The target is a DUF3253 domain-containing protein from Alphaproteobacteria.

Target sequence: MADEAAIEETMLRLVSERGADKTCCPSEIARALGGPHPDGWSPLMQPVRRVAVRLTKAGRVQILRKGKPVEDPDDFRGIYRLSLPRA

Starting antibody Fv, with the heavy chain (HC) and light chain (LC) each numbered sequentially: VH: EVQLVQSGAEVKKPGSSVKVSCKASGGIFRYYAESWVRQAPGQGLEWMGVIWYTDGSTNYAQKFQGRVTITADESTSTAYMELSSLRSEDTAVYYCARWVDEGDDDDSLYWGQGTLVTVSS VL: NFMLTQPHSVSESPGKTVTISCTRSSGSIRLYFIQWYQQRPGSAPTTVIYEDNQRPSGVPDRFSGSIDSSSNSASLTISGLKTEDEADYYCQSDDFDREEYVFGGGTKLTVL

Every structure and every effect on binding described here is predicted by computer, not measured.

What happens if the starting antibody, our first reference, receives HC W99E + LC R30W? HC W99 rests against target K66, and LC R30 hydrogen-bonds through its backbone to target R77.

Result: Computed binding is about the same, and the reference stays. HC E99 forms a salt bridge with K66, while LC W30 keeps the backbone bond, which needs no particular side chain. Nearby, LC F33 loses its packing against target R65.

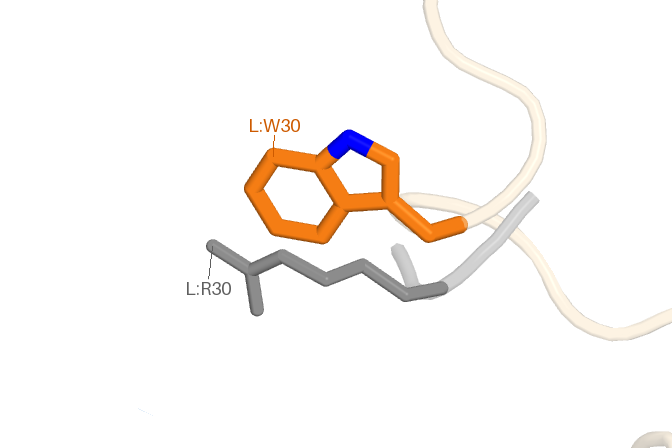
LC R30W, with the old side chain gray and the new one orange; target residues, blue in these close-ups, are too distant to be drawn here. Here and below, any dashes link polar atoms that lie close in one sampled model; the text counts only contacts that most of the models share.

How does HC D105M fare? This aspartate in CDR-H3 only grazes target K68.

Result: The design ties with the reference in silico and is set aside. Methionine just brushes target K66 and K68, so this position is probably too peripheral for the lost charge to matter.

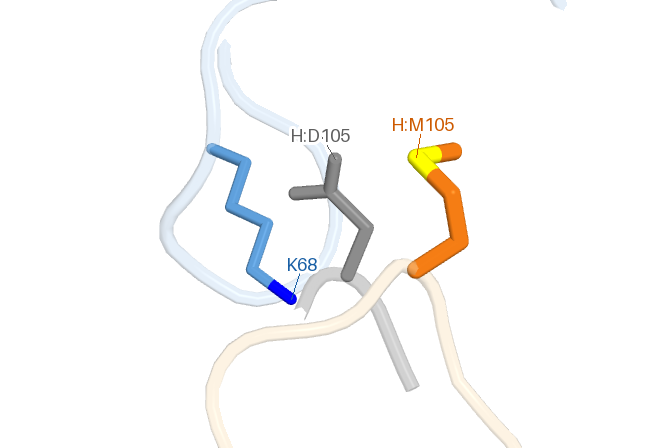
HC D105M beside target K68, with the old binder overlaid on the new pose.

What about HC T54V, which trades a hydroxyl for a methyl group? The threonine, in CDR-H2, has marginal contact with target T23 and R81.

Result: No real change in binding is predicted, and the reference holds. Valine still skims T23. Its neighbor HC D55 gains hydrogen bonds to T23 and moves away from target E28 but loses a salt bridge to target R18, shifts that may cancel out.

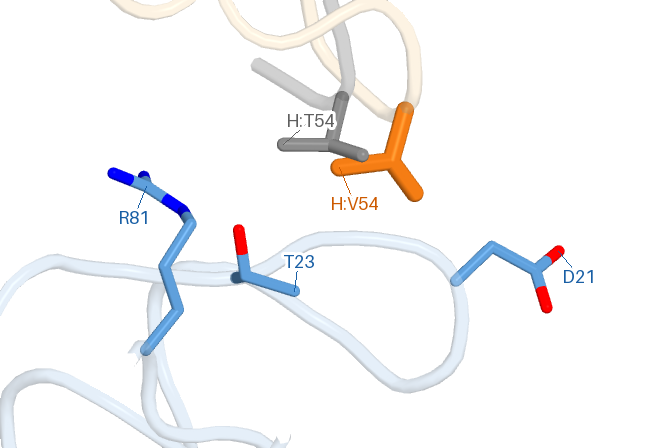
HC T54V with target D21, T23 and R81.

What does LC E51F do? The glutamate sits in CDR-L2 and forms a salt bridge with target K66.

Result: Computed binding goes down sharply, and the mutation is dropped. The complex cannot be modelled reliably, so the new contacts are unknown. A likely reason is that a neutral ring leaves the lysine without this charge partner.

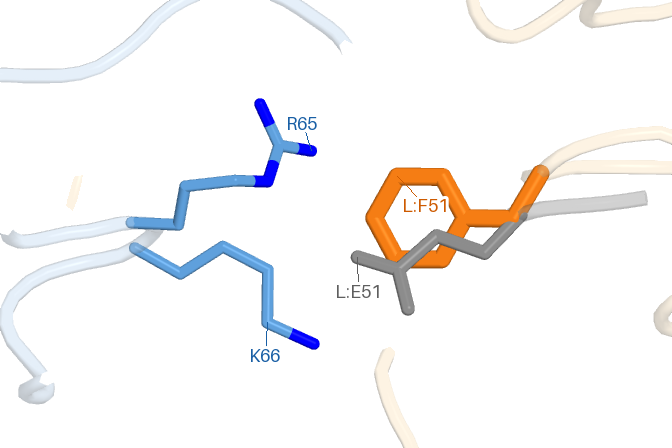
LC E51F with target R65 and K66.

Where does HC D55G + LC E100D lead? HC D55 forms salt bridges with target R18 and R81 but lies near the like charge of target E28. LC E100, in CDR-L3, hardly reaches target I79.

Result: The pair performs about as well as the reference in silico and is not kept. HC G55 retains only a trace of contact with R18, and LC D100 has no consistent partner. LC F33 gains contact with target G78, while LC F96 shifts from target Q46 and R49 to I79. Relief from E28 may offset the lost salt bridges, though the mutations cannot be judged separately.

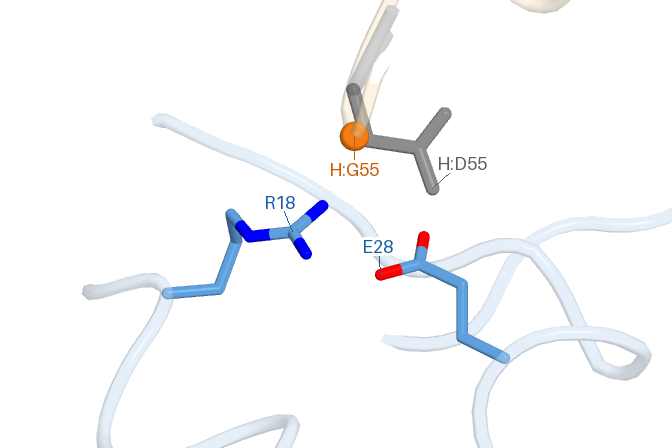
HC D55G with target R18 and E28, the old binder superimposed on the new pose.

And HC D55I alone? It replaces the same aspartate, paired with target R18 and R81, with a branched hydrocarbon.

Result: This mutation is predicted to diminish binding and yields no dependable structure, so the aspartate stays. Since the glycine design holds up, lost salt bridges seem an incomplete explanation. Hydrophobic bulk may fit poorly among these charges.

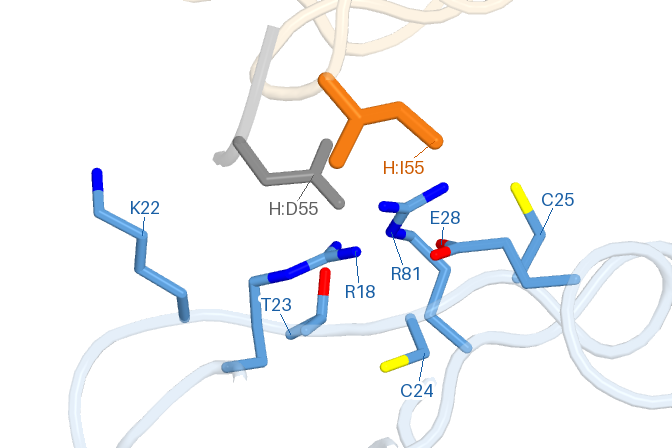
HC D55I among target R18, K22, T23, C24, C25, E28 and R81.

What should we expect from HC Y32E + LC E51W? Both original residues meet target K66, the CDR-H1 tyrosine by packing and the glutamate by a salt bridge.

Result: The design underperforms in silico and is discarded. No trustworthy pose emerges. Losing LC E51 is a plausible cause, given LC E51F, but removing the tyrosine may also contribute.

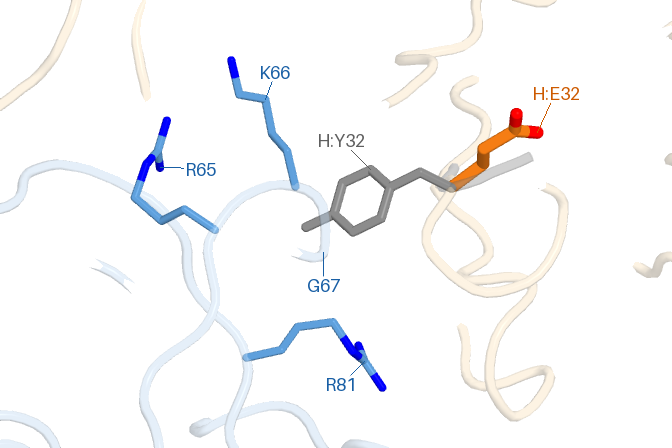
HC Y32E with target R65, K66, G67 and R81.

Does HC D101A make a difference? This CDR-H3 aspartate has only glancing contact with target K68.

Result: Computed binding stays level, as does our choice of reference. Alanine makes no lasting contact, suggesting that the aspartate contributes little.

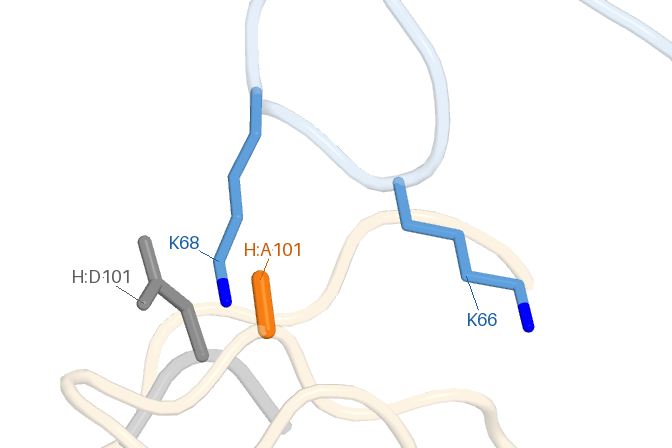
HC D101A with target K66 and K68.

What follows from HC D107Y, farther along that loop? The aspartate lies at the edge of contact with target K66.

Result: Predicted binding is essentially unchanged, and the mutation is left behind. Tyrosine settles against K66, HC D55 gains a hydrogen bond to target T23, and the HC D105 backbone gains one to target K68. The contacts do not explain why these additions bring no benefit.

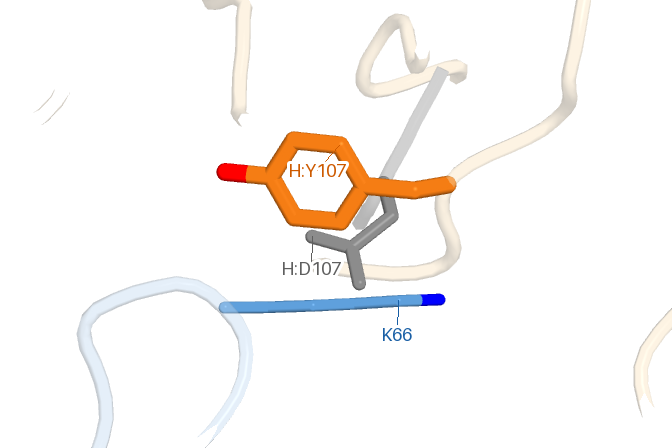
HC D107Y beside target K66.

How does HC W52D + LC R98Q compare? HC W52, in CDR-H2, leans on target I79, while LC R98, in CDR-L3, skims target P38, W41 and S42.

Result: Computed binding goes down, so neither mutation is kept. The antibody cannot be placed with confidence. Exchanging a broad aromatic surface for a small acid is the likelier cause, but this pair cannot establish that.

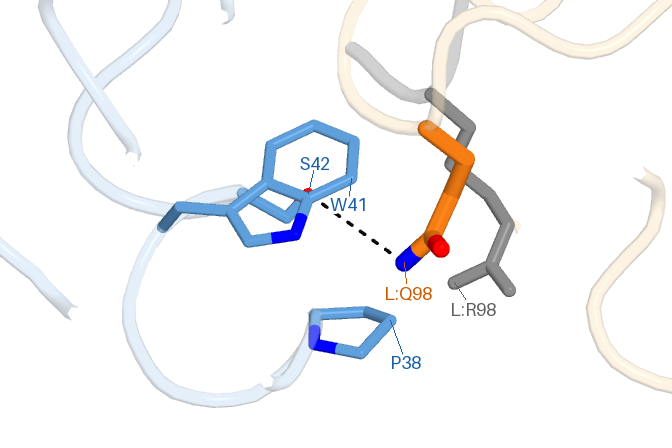
LC R98Q with target P38, W41 and S42.

What comes of LC D94E, which lengthens an acid by one methylene group? The CDR-L3 aspartate lies against target I79 and hydrogen-bonds to its backbone.

Result: The design outperforms the reference in silico and takes its place. Glutamate preserves the I79 contacts, meets target G78 and adds a salt bridge to target R65. Elsewhere, HC D55 gains contact with target K22. The extra length probably lets the acid reach the arginine without giving up the backbone bond.

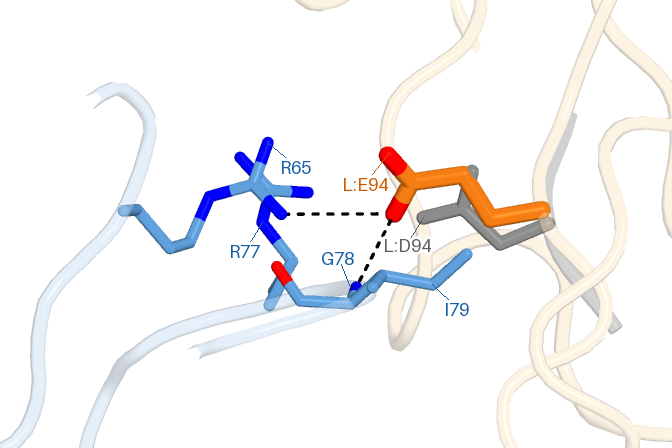
LC D94E with target R65, R77, G78 and I79.

With LC E94 in place, what does LC F96V do? This CDR-L3 phenylalanine lies against target M45, Q46, R49 and Y80.

Result: Computed binding goes up substantially, making LC D94E + LC F96V the reference. Valine sits against target G78, neighboring LC D97 now reaches M45, and HC D55 loses its contact with target K22. The smaller side chain may let the loop seat more comfortably, even though the ring touches more of the target.

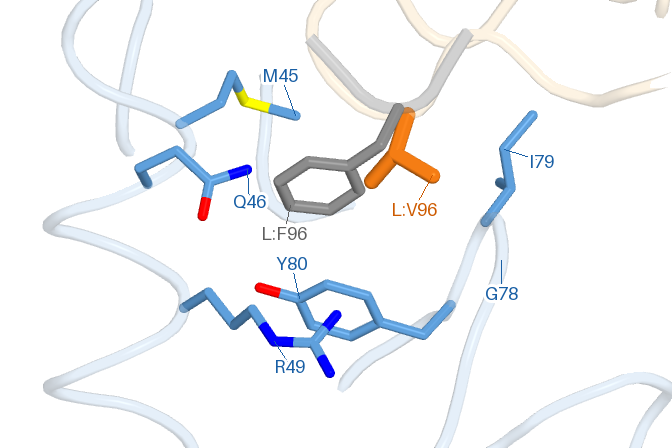
LC F96V with target M45, Q46, R49, G78, I79 and Y80.

What is the effect of LC E94R? In the reference, this glutamate pairs with target R65 and contacts target I79, including its backbone.

Result: The mutation is predicted to diminish binding severely, and glutamate stays. There is no reliable structure to inspect, but arginine would presumably face repulsion from R65. That fits the better showing of both acids here.

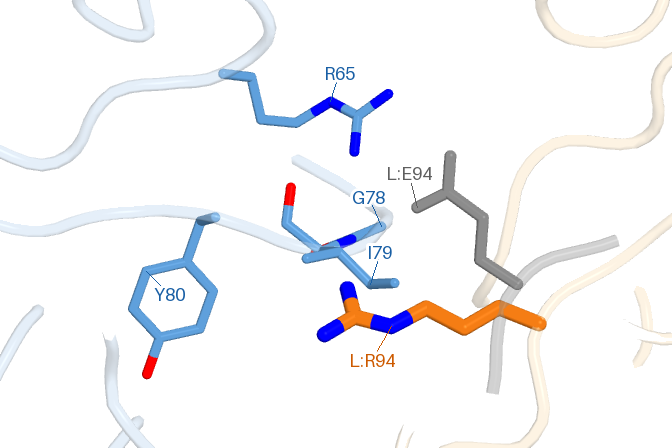
LC E94R with target R65, G78, I79 and Y80, the variant overlaid on the earlier design's pose.

How about HC T54G + HC G103E? In the current reference, HC T54 rests on target T23 and hydrogen-bonds with it, while HC G103, in CDR-H3, grazes target K68.

Result: Together they are predicted to boost binding, and both join the reference. HC G54 gives up T23 and just brushes target K22, while HC E103 still only grazes K68. Elsewhere, HC W52 gains contact with target C25, the HC E102 backbone bonds to K68, and HC S57 loses its hydrogen bond to target R81. Loop adjustment or added negative charge near the lysines may help, but neither mutation can be credited alone.

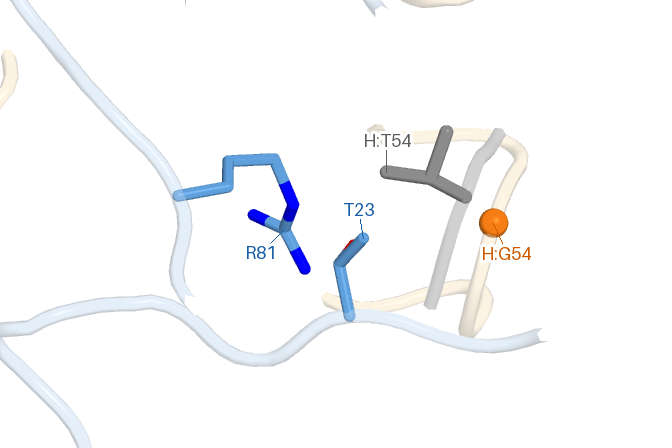
HC T54G with target T23 and R81.

What happens with HC W52Y? The tryptophan now lies against target C25 and R81.

Result: The design roughly matches the reference in silico, so tryptophan remains. Tyrosine keeps the R81 contact but loses C25, and HC S57 regains its bond to R81. A smaller aromatic ring appears sufficient.

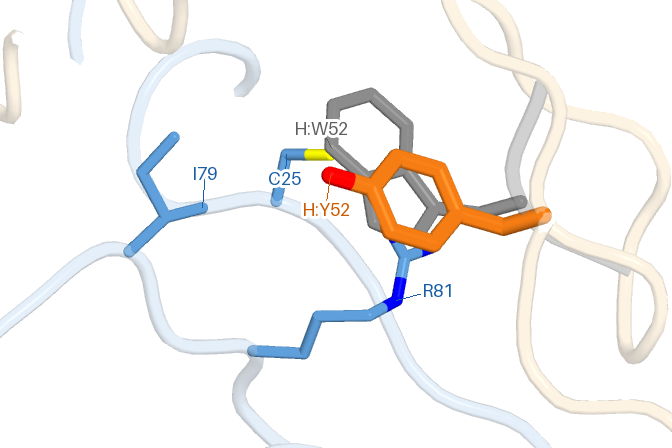
HC W52Y with target C25, I79 and R81.

Which way does LC F33Q + LC D52W go? Both original residues engage target R77, the CDR-L1 phenylalanine by packing and the CDR-L2 aspartate by a salt bridge.

Result: It underperforms in silico by a wide margin and is not adopted. LC Q33 hydrogen-bonds to target R65 and K66, while LC W52 finds no stable contact. HC S57 gains bonds to target R18 and R81, and HC Y32 loses contact with R81. The new hydrogen bonds apparently cannot replace the ring and acid around R77, although each mutation's share is unknown.

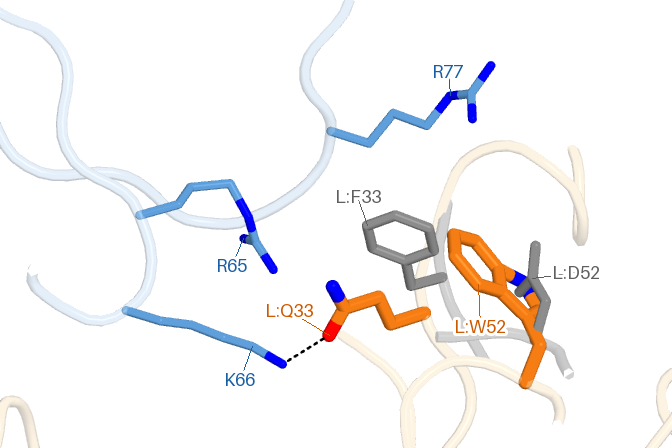
LC F33Q + LC D52W with target R65, K66 and R77.

And what of HC W52R? It puts a long, positive side chain where tryptophan meets target C25 and R81.

Result: Computed binding goes down steeply, and the reference stands. HC R52 still lies against R81, bringing like charges together. HC Y32 loses its packing with R81, as does HC D55 with target R18. Because tyrosine is tolerated here, repulsion is the likely problem, and a new salt bridge from LC E99 to R81 does not appear to compensate.

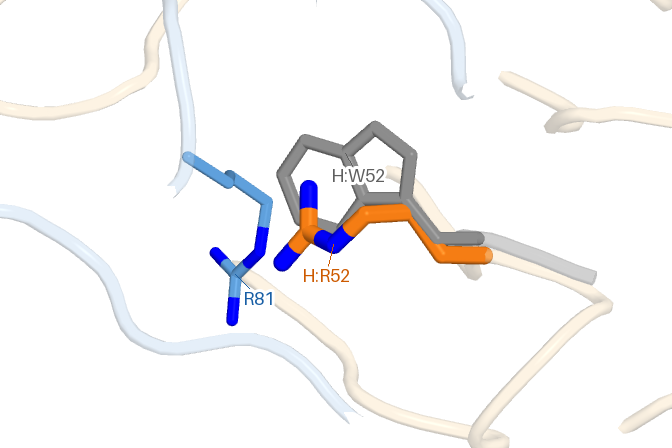
HC W52R beside target R81, with the old binder superimposed on the new pose.

The best design overall carries HC T54G + HC G103E + LC D94E + LC F96V. It far outperforms the starting antibody in silico, and its interface is modelled with confidence.

Final sequence: VH: EVQLVQSGAEVKKPGSSVKVSCKASGGIFRYYAESWVRQAPGQGLEWMGVIWYGDGSTNYAQKFQGRVTITADESTSTAYMELSSLRSEDTAVYYCARWVDEEDDDDSLYWGQGTLVTVSS VL: NFMLTQPHSVSESPGKTVTISCTRSSGSIRLYFIQWYQQRPGSAPTTVIYEDNQRPSGVPDRFSGSIDSSSNSASLTISGLKTEDEADYYCQSEDVDREEYVFGGGTKLTVL

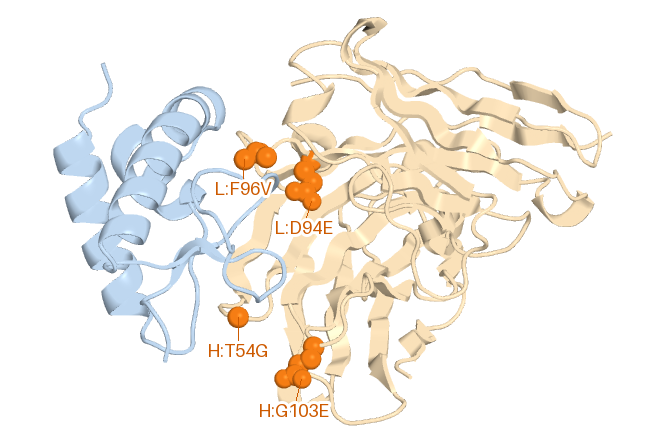
The whole final complex, with the target pale blue, the binder pale orange and the side chains that differ from the start as orange spheres.

So what does this target want from a binder? The predictions favor acids placed within reach of its basic residues: LC E51 and HC D107 at target K66, LC D52 at target R77, and LC E94 at target R65. Of these, HC D107 looks replaceable, whereas at LC 94 both charge and length appear to matter. Aromatic rings accompany the acids, with LC F33 against R77, HC Y32 against K66 and target R81, and tryptophan or tyrosine at HC 52 against R81.

Around target G78 and I79, the predictions favor compact valine over phenylalanine at LC 96. The untested LC D97, E99 and Y101 complete that patch and extend it to target S27, S42, M45 and Q46. Glycine at HC 54 and glutamate at HC 103 are favored as a pair, while the mutations tried at the peripheral HC 101 and 105 change little.

The predictions argue against positive charge at LC 94 or HC 52, an aromatic ring at LC 51, isoleucine at HC 55, and removing the ring and acid that together flank target R77.